The binder covered a helical surface of a rubrerythrin diiron-binding domain-containing protein from Planctomycetota, where exposed hydrophobic side chains lay among acidic and basic ones. The binder itself was a 67-residue minibinder that laid two helices across this surface. All structures and binding effects described here were computed, not measured.

Target sequence: MKIAMSPGAIIEALREHELAIAGLYEAYAEVFPECEDLWAGLAMEELQHAKWIDALYANVQNNPQDFVVERFRICAIEHSIEYVKQQTAAAYQGDFMLINALSTAVQLERALLENKYFEVFEGDSASTRRTLALLGESTRGHYQKLHRFWRENGGG

Starting binder sequence: QRVRALMRLMSSLMDQQAKRILSELRAGDDDDGDDDEVVARARRYTRDFMREMPPLYREYRRLRRAQ

Structure prediction before any mutation:
């Protein structure tokens, strides 16, 4: 028997994921003050993402069948949340180089794009579709910016 | 007192920006307008907002750590 996940549960997991990433980038801003503007800006943008995802919640309440979810996708989101929280704790433990933080962030943003996190919410309304597009474009921008910093700091 | 005031200001500014972005994304709901153009406008508003916010957020973090 398949256990169906509600669209609300998926949206809540996505919101929590963005908040967890914001916490990671806040930790990086604290630990690596030489790049504080980069990390603080990314953290603030992840907080904005969470607010945009909150707006999706209202749209889904009226049309829950438009968000057909597979159980393994929410489990993947929840696993990523735990990974992000573990990386946040590791950053505060202090034996961490800036290039390691950049590599972790590049991989996180890339995974959001490759796993099509914002395709999970197939909305009917124009505002929902545009919100998911904005989230996707913002994530692509984060990846590109982080990849440039990674290359400039010894990545390769 | 100053940390709490700055937190309230930042929260208010972030809330206002989120409402503005969502309003932009709803612009043209009555026509099937160009989604790329609507999203591009929303991205420009976000970039302008984020130009000013990281220094303010950094100041908040500095004040919070000093307490």
């Amino acid at each position: 028997m398949k256990i169906a996940m509600s669209p609300g549960a998926i949206i809540e997991a996505l919101r929590e994921h963005e908040l967890a990433i914001a916490g990671l980038y806040e930790a990086y801003a604290e630990v690596f003050p030489e790049c504080e503007d980069l990390w603080a800006g990314l953290a603030m943008e992840e907080l904005q993402h969470a607010k945009w995802i909150d707006a999706l919640y209202a749209n889904v309440q009226n049309n829950p069948q438009d968000f057909v979810v597979e159980r393994f996708r929410i489990c993947a989101i929840e696993h990523s949340i735990e990974y992000v929280k573990q990386q946040t704790a590791a950053a505060y433990q202090g034996d961490f180089m800036l290039i390691n933080a950049l590599s972790t962030a590049v991989q996180l943003e890339r995974a959001l794009l490759e796993n099509k996190y914002f395709e999970v919410f197939e909305g009917d309304s124009a505002s929902t579709r545009r919100t998911l597009a904005l989230l996707g474009e913002s994530t692509r921008g984060h990846y590109q910016k982080l990849h440039r910093f990674w290359r400039e700091n010894g990545g390769g | 007192q100053r940390v709490r005031a700055l937190m309230r200001l930042m929260s208010s500014l972030m809330d206002q920006q989120a409402k503005r972005i969502l309003s932009e994304l709803r612009a043209g709901d009555d026509d099937d307008g160009d989604d790329d153009e609507v999203v591009a406008r929303a991205r420009r508003y976000t970039r302008d907002f984020m130009r000013e916010m990281p220094p303010l957020y950094r100041e908040y973090r500095r004040l919070r750590r000093a307490q």

## Design 1: P54F

Pro54, in the binder's second helix, made no steady contact with the target. With P54F, engagement was predicted to be enhanced, and this became the parent sequence. Phe54 packed against target Asp37, Ala40, Gly41 and Met44. Small residues such as alanine and glycine leave a hollow on a helix face, which the ring probably filled; removing proline may also have steadied the binder's helix.

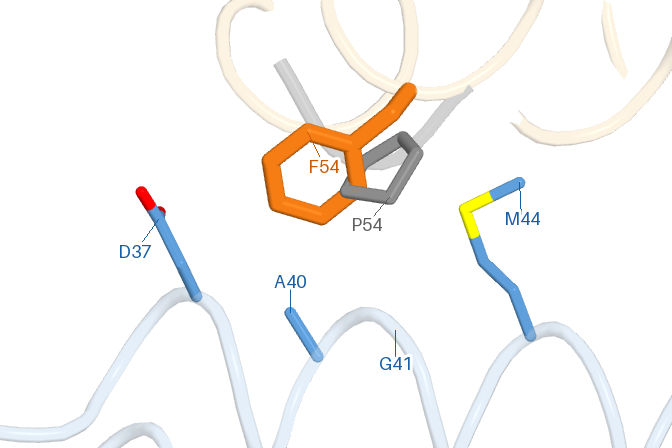
P54F beside target Asp37, Ala40, Gly41 and Met44, with the old side chain gray, the new one orange and target residues blue. Here and below, any dashes link polar atoms that lie close in one sampled model; the description keeps to bonds found in a majority of the models.

## Design 2: F49L and Y57E

Binder Phe49 only grazed target Gln48, while Tyr57 hydrogen-bonded to Glu26 and packed against it, Ala40 and Met44. Here the two mutations lowered predicted binding and were dropped. Leu49 still grazed Gln48, but Glu57 kept only Met44, and binder Arg61 and Arg64 lost their salt bridges to Glu26. I suspect the new carboxylate near Glu26, though neither mutation was tested alone.

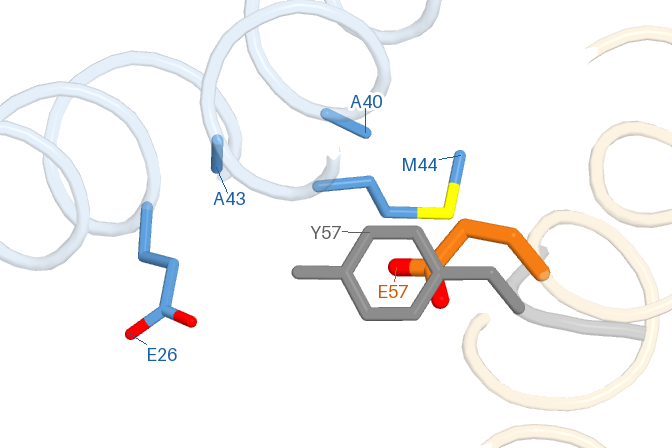
Y57E with target Glu26, Ala40, Ala43 and Met44.

## Design 3: I21P and Y57T

Ile21, in the binder's first helix, rested on target Trp52, and Tyr57 reached Glu26, Ala40 and Met44. Introducing both mutations brought a steep decline in predicted binding, so the parent sequence stayed. No reliable pose emerged, leaving no contacts to interpret. Proline disrupts helices and threonine lacks tyrosine's reach, so either could have contributed.

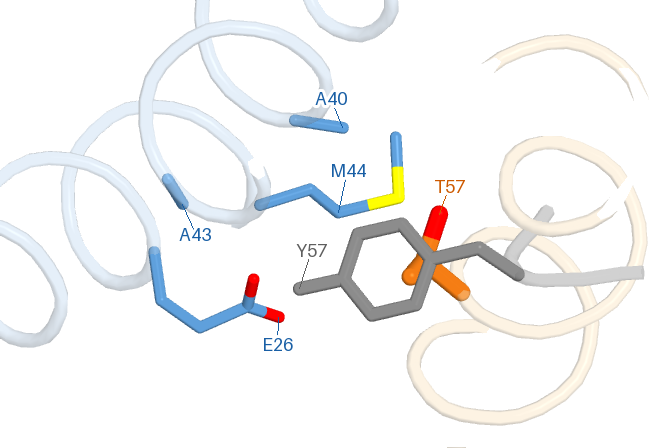
Y57T with target Glu26, Ala40, Ala43 and Met44.

## Design 4: A18R

Binder Ala18 lay against target Lys51. With A18R, engagement was expected to be impaired, and the mutation was discarded. Arg18 still packed on Lys51, and binder Phe49 gained contact with Gln48, so lost contacts did not explain it. A bulky cation beside a lysine may simply have been unfavorable.

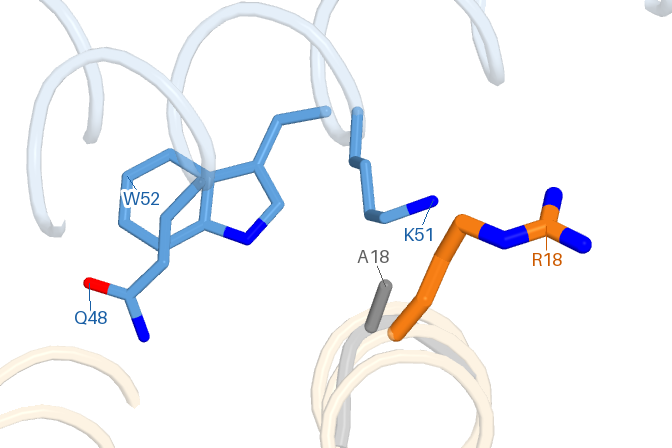
A18R with target Gln48, Lys51 and Trp52.

## Design 5: R64K

Binder Arg64 formed a salt bridge with target Glu26. Here the mutation kept predicted binding about steady, and the parent sequence was retained. Lys64 had no persistent contact, suggesting that this bridge near the binder's end contributed little.

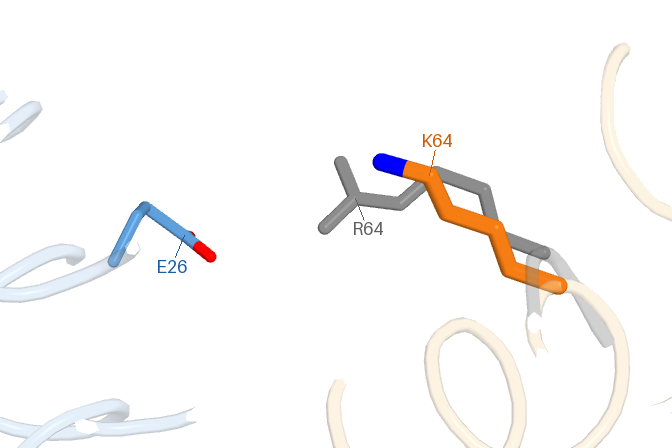
R64K with target Glu26.

## Design 6: I21V and R58K

Binder Ile21 packed on target Trp52, and Arg58 paired with Asp37. Introducing these conservative mutations improved modelled binding, and both entered the parent sequence. Val21 only brushed Trp52 and Leu134, while Lys58 kept the salt bridge. The contacts offered no clear explanation, and neither mutation could be credited alone.

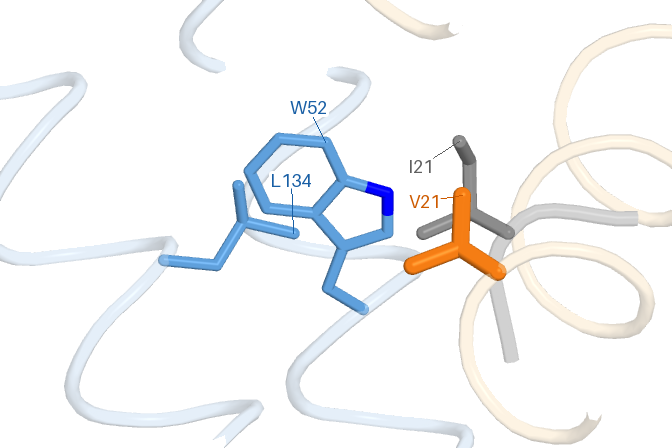
I21V with target Trp52 and Leu134.

## Design 7: S11R and F54P

Binder Ser11 hydrogen-bonded to target Lys51, and Phe54 covered Asp37, Ala40, Gly41 and Met44. With this pair, predicted engagement was severely impaired, and neither was kept. Arg11 found no steady partner, Pro54 only skimmed Met44, and binder Gln17 lost its hydrogen bonds to Gln48 and Trp52. Losing the ring probably mattered, given design 1, but another cation near Lys51 may have added to the cost.

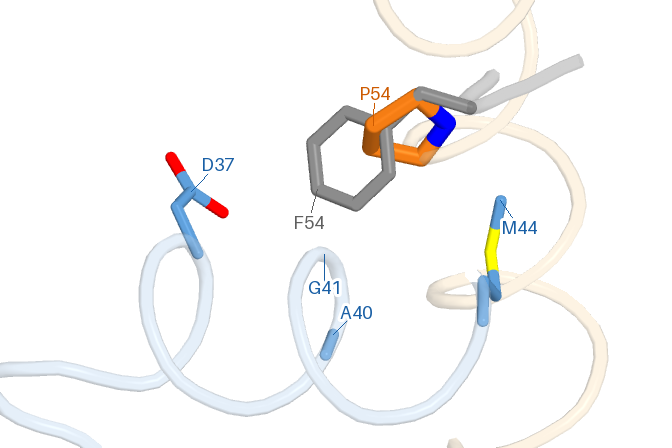
F54P with target Asp37, Ala40, Gly41 and Met44.

## Design 8: D15E and R43L

Binder Asp15 packed against target Lys51 and formed a salt bridge with it, while Arg43 lay on Leu134 and Glu137. Here the mutations raised predicted binding, giving a new parent sequence. Glu15 made only glancing contact with Lys51, whereas Leu43 kept both of the arginine's partners and added Ser138. Leucine favors helices and plausibly suited the greasy Leu134, although its effect was not isolated.

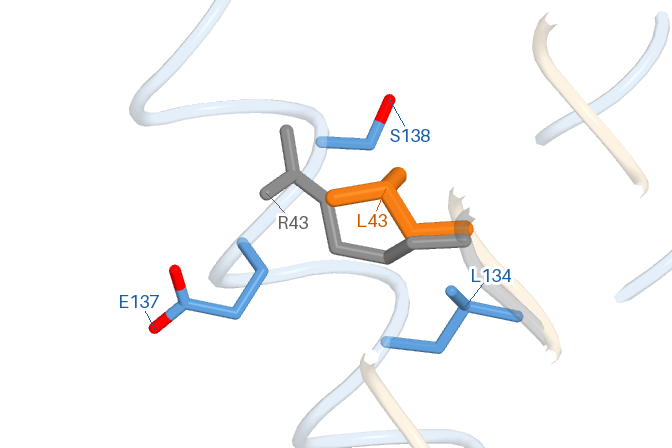
R43L with target Leu134, Glu137 and Ser138.

## Design 9: Q17E and M50I

Binder Gln17 hydrogen-bonded to target Gln48 and Trp52, and Met50 stretched across Met44, Glu45 and Gln48. Introducing both mutations gave a decline in computed binding, so they were set aside. Glu17 scarcely reached Gln48, and Ile50 retained only Met44 and Glu45. Binder Ser11 and Met14 also lost hydrogen bonds, despite new polar contacts elsewhere. The shorter, branched isoleucine may have fitted less well than flexible methionine.

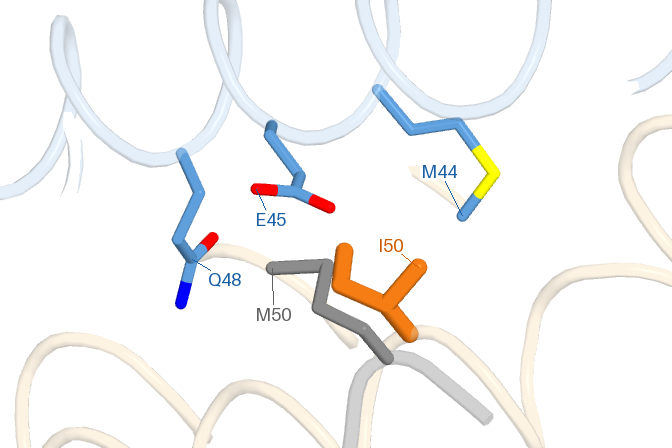
M50I with target Met44, Glu45 and Gln48.

## Design 10: R26Q

Binder Arg26 lightly touched target Ser127 and Arg130. With R26Q, engagement was predicted to be preserved, and the parent sequence stood. Gln26 packed on Ser127, and binder Gly28 gained a backbone hydrogen bond to Arg130. These additions at the rim apparently counted for little.

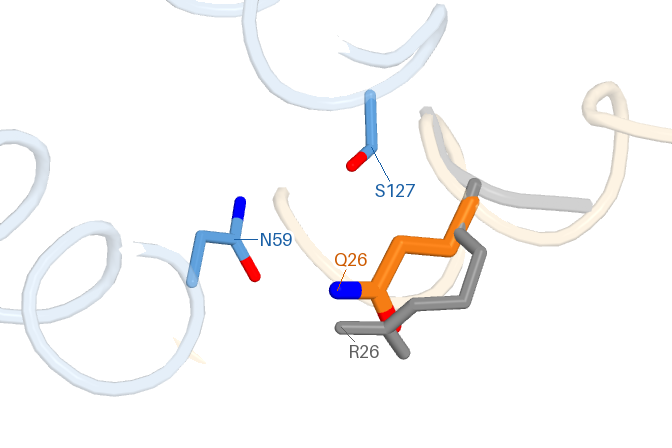
R26Q with target Asn59 and Ser127.

## Design 11: Q17E and L25F

Binder Gln17 bonded to target Gln48 and Trp52; Leu25 packed on Arg130 and Thr131, with a backbone hydrogen bond to Arg130. Here the pair left predicted binding essentially level and was not adopted. Phe25 kept those contacts and added Ser127 and Leu134, to no evident benefit. Glu17 held both hydrogen bonds this time, which cast more suspicion on M50I in design 9.

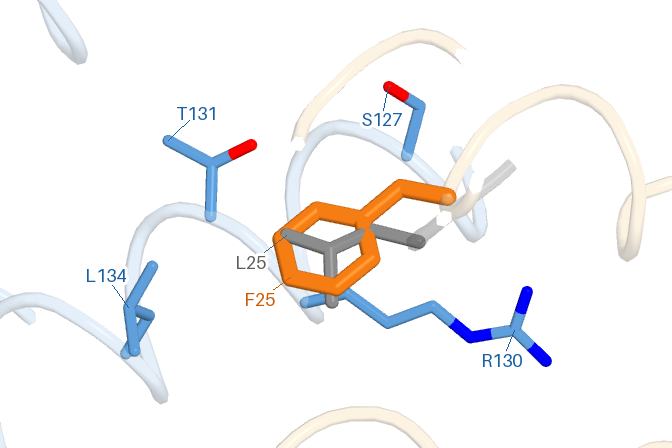
L25F with target Ser127, Arg130, Thr131 and Leu134.

## Design 12: M14F and A42V

Binder Met14 packed on target Leu47, Gln48 and Lys51 and made a backbone hydrogen bond to Gln48, while Ala42 sat against Leu134. Introducing the two larger residues weakened modelled binding, and both were dropped. Phe14 touched Met44 and Leu47 but lost Gln48 and Lys51, and Val42 stayed on Leu134. Binder Ser11 also lost its hydrogen bond. Extra bulk at either site could have shifted the helices.

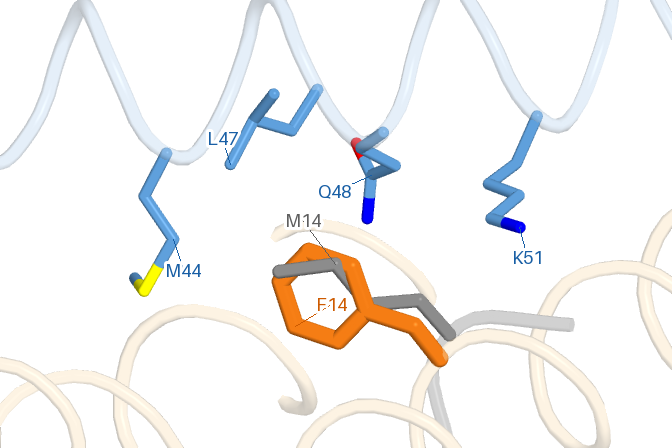
M14F with target Met44, Leu47, Gln48 and Lys51.

## Design 13: V21P and R61S

Binder Val21 brushed target Trp52 and Leu134. Arg61 packed on Glu26, Glu36 and Ala40, forming salt bridges to both glutamates. With these mutations, engagement was expected to be greatly impaired, so the parent sequence remained. Neither Pro21 nor Ser61 held a steady contact. Both designs with proline here fared very poorly, consistent with a disrupted helix, but each also removed a well-connected side chain.

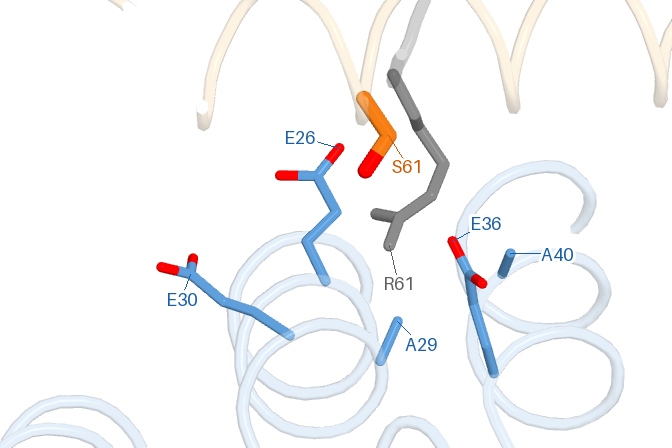
R61S with target Glu26, Ala29, Glu30, Glu36 and Ala40.

## Design 14: S11Y and A42D

Binder Ser11 hydrogen-bonded to target Lys51, and Ala42 faced Leu134. Here the mutations lowered computed binding and were not carried forward. Tyr11 packed on Lys51 without the hydrogen bond. Asp42 remained against Leu134, but binder Leu25 lost its hydrogen bond to Arg130, and Asp35 its packing there. Pressing a charge against leucine was probably costly, though the tyrosine may have contributed.

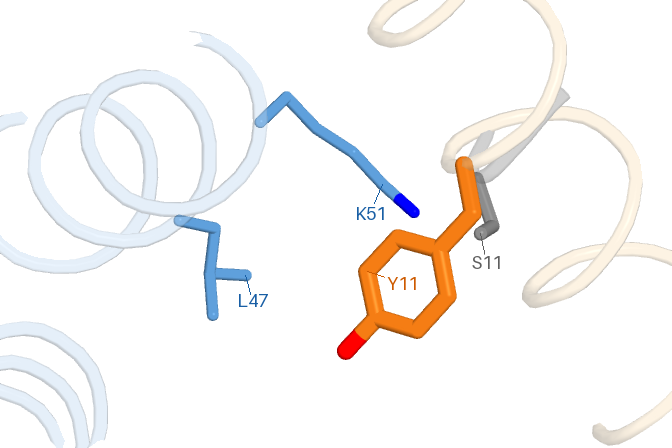
S11Y with target Leu47 and Lys51.

## Design 15: A42V

Binder Ala42, packed against target Leu134, was now changed alone. Introducing valine brought a decline in predicted binding, leaving the parent sequence in place. Val42 still touched Leu134, but contacts along the first helix rearranged: Ser11 and Met14 lost hydrogen bonds, while Glu15 and Arg26 gained polar partners. The site seemed too tight for a branched side chain, and this mutation could have accounted for design 12's decline.

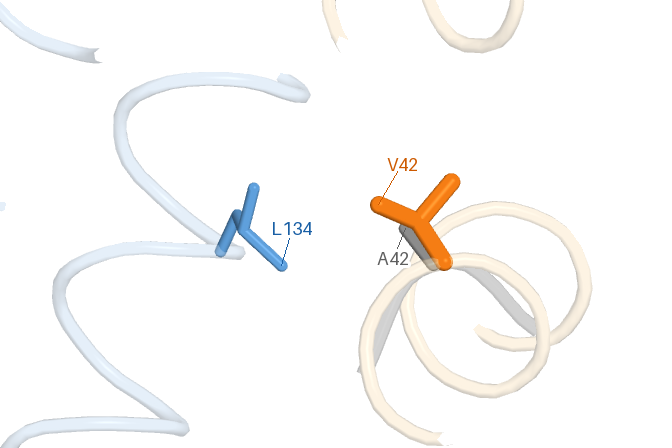
A42V with target Leu134.

## Design 16: S11D

Binder Ser11 made its hydrogen bond to target Lys51. With S11D, engagement was predicted to be largely preserved, and the serine was retained. Asp11 formed a salt bridge with Lys51, while binder Met14 lost its packing on that lysine. The gain and loss may have cancelled.

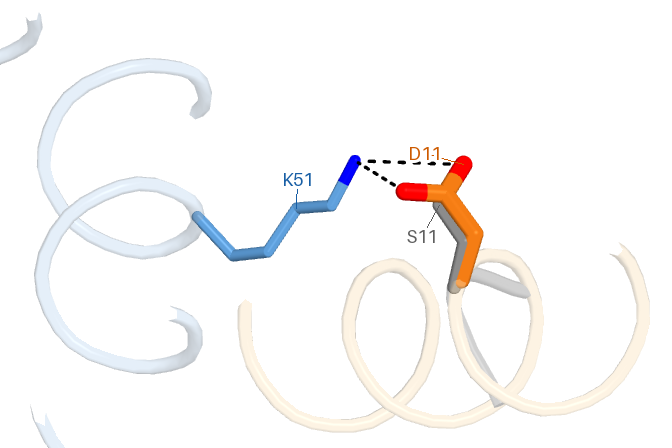
S11D with target Lys51.

## The resulting binder

The best design was design 8, carrying D15E, I21V, R43L, P54F and R58K. Its predicted binding was far better than the starting binder's, and its interface was modelled with confidence.

Final binder sequence: QRVRALMRLMSSLMEQQAKRVLSELRAGDDDDGDDDEVVARALRYTRDFMREMFPLYKEYRRLRRAQ

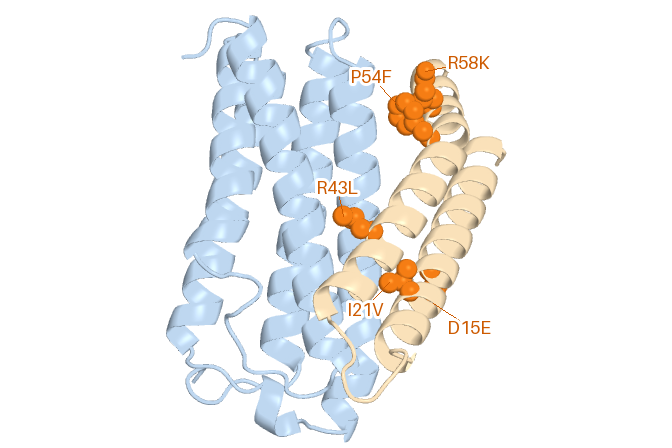
The final complex, with the target pale blue, the binder pale orange and side chains that differ from the start as orange spheres.

## What the target wanted

The predictions favored hydrophobic coverage around target Met44, above all Phe54 over Ala40 and Gly41, the only gain traced to a single mutation. They also favored keeping its binder neighbors Met50 and Tyr57, and Met14 over target Leu47 and Gln48, although these were only changed in pairs. Against target Leu134, the preferred arrangement was a small alanine at binder position 42, with leucine at 43.

Around this packing, the favored design matched the target's charges. Binder Lys58 and Arg61 met the acidic patch of Glu26, Glu36 and Asp37, while binder Asp35, never varied, paired with Arg129 and Arg130. Small polar or acidic residues at binder position 11 suited target Lys51, and position 17 could hydrogen-bond to Gln48 and Trp52 as glutamine or glutamate.

The predictions argued against arginine near target Lys51 and bulk or charge at binder position 42. Less directly, they disfavored proline at binder positions 21 and 54, an acid at 57, and shortening Tyr57 or Arg61. Extra contacts from positions 25 and 26 brought no predicted gain.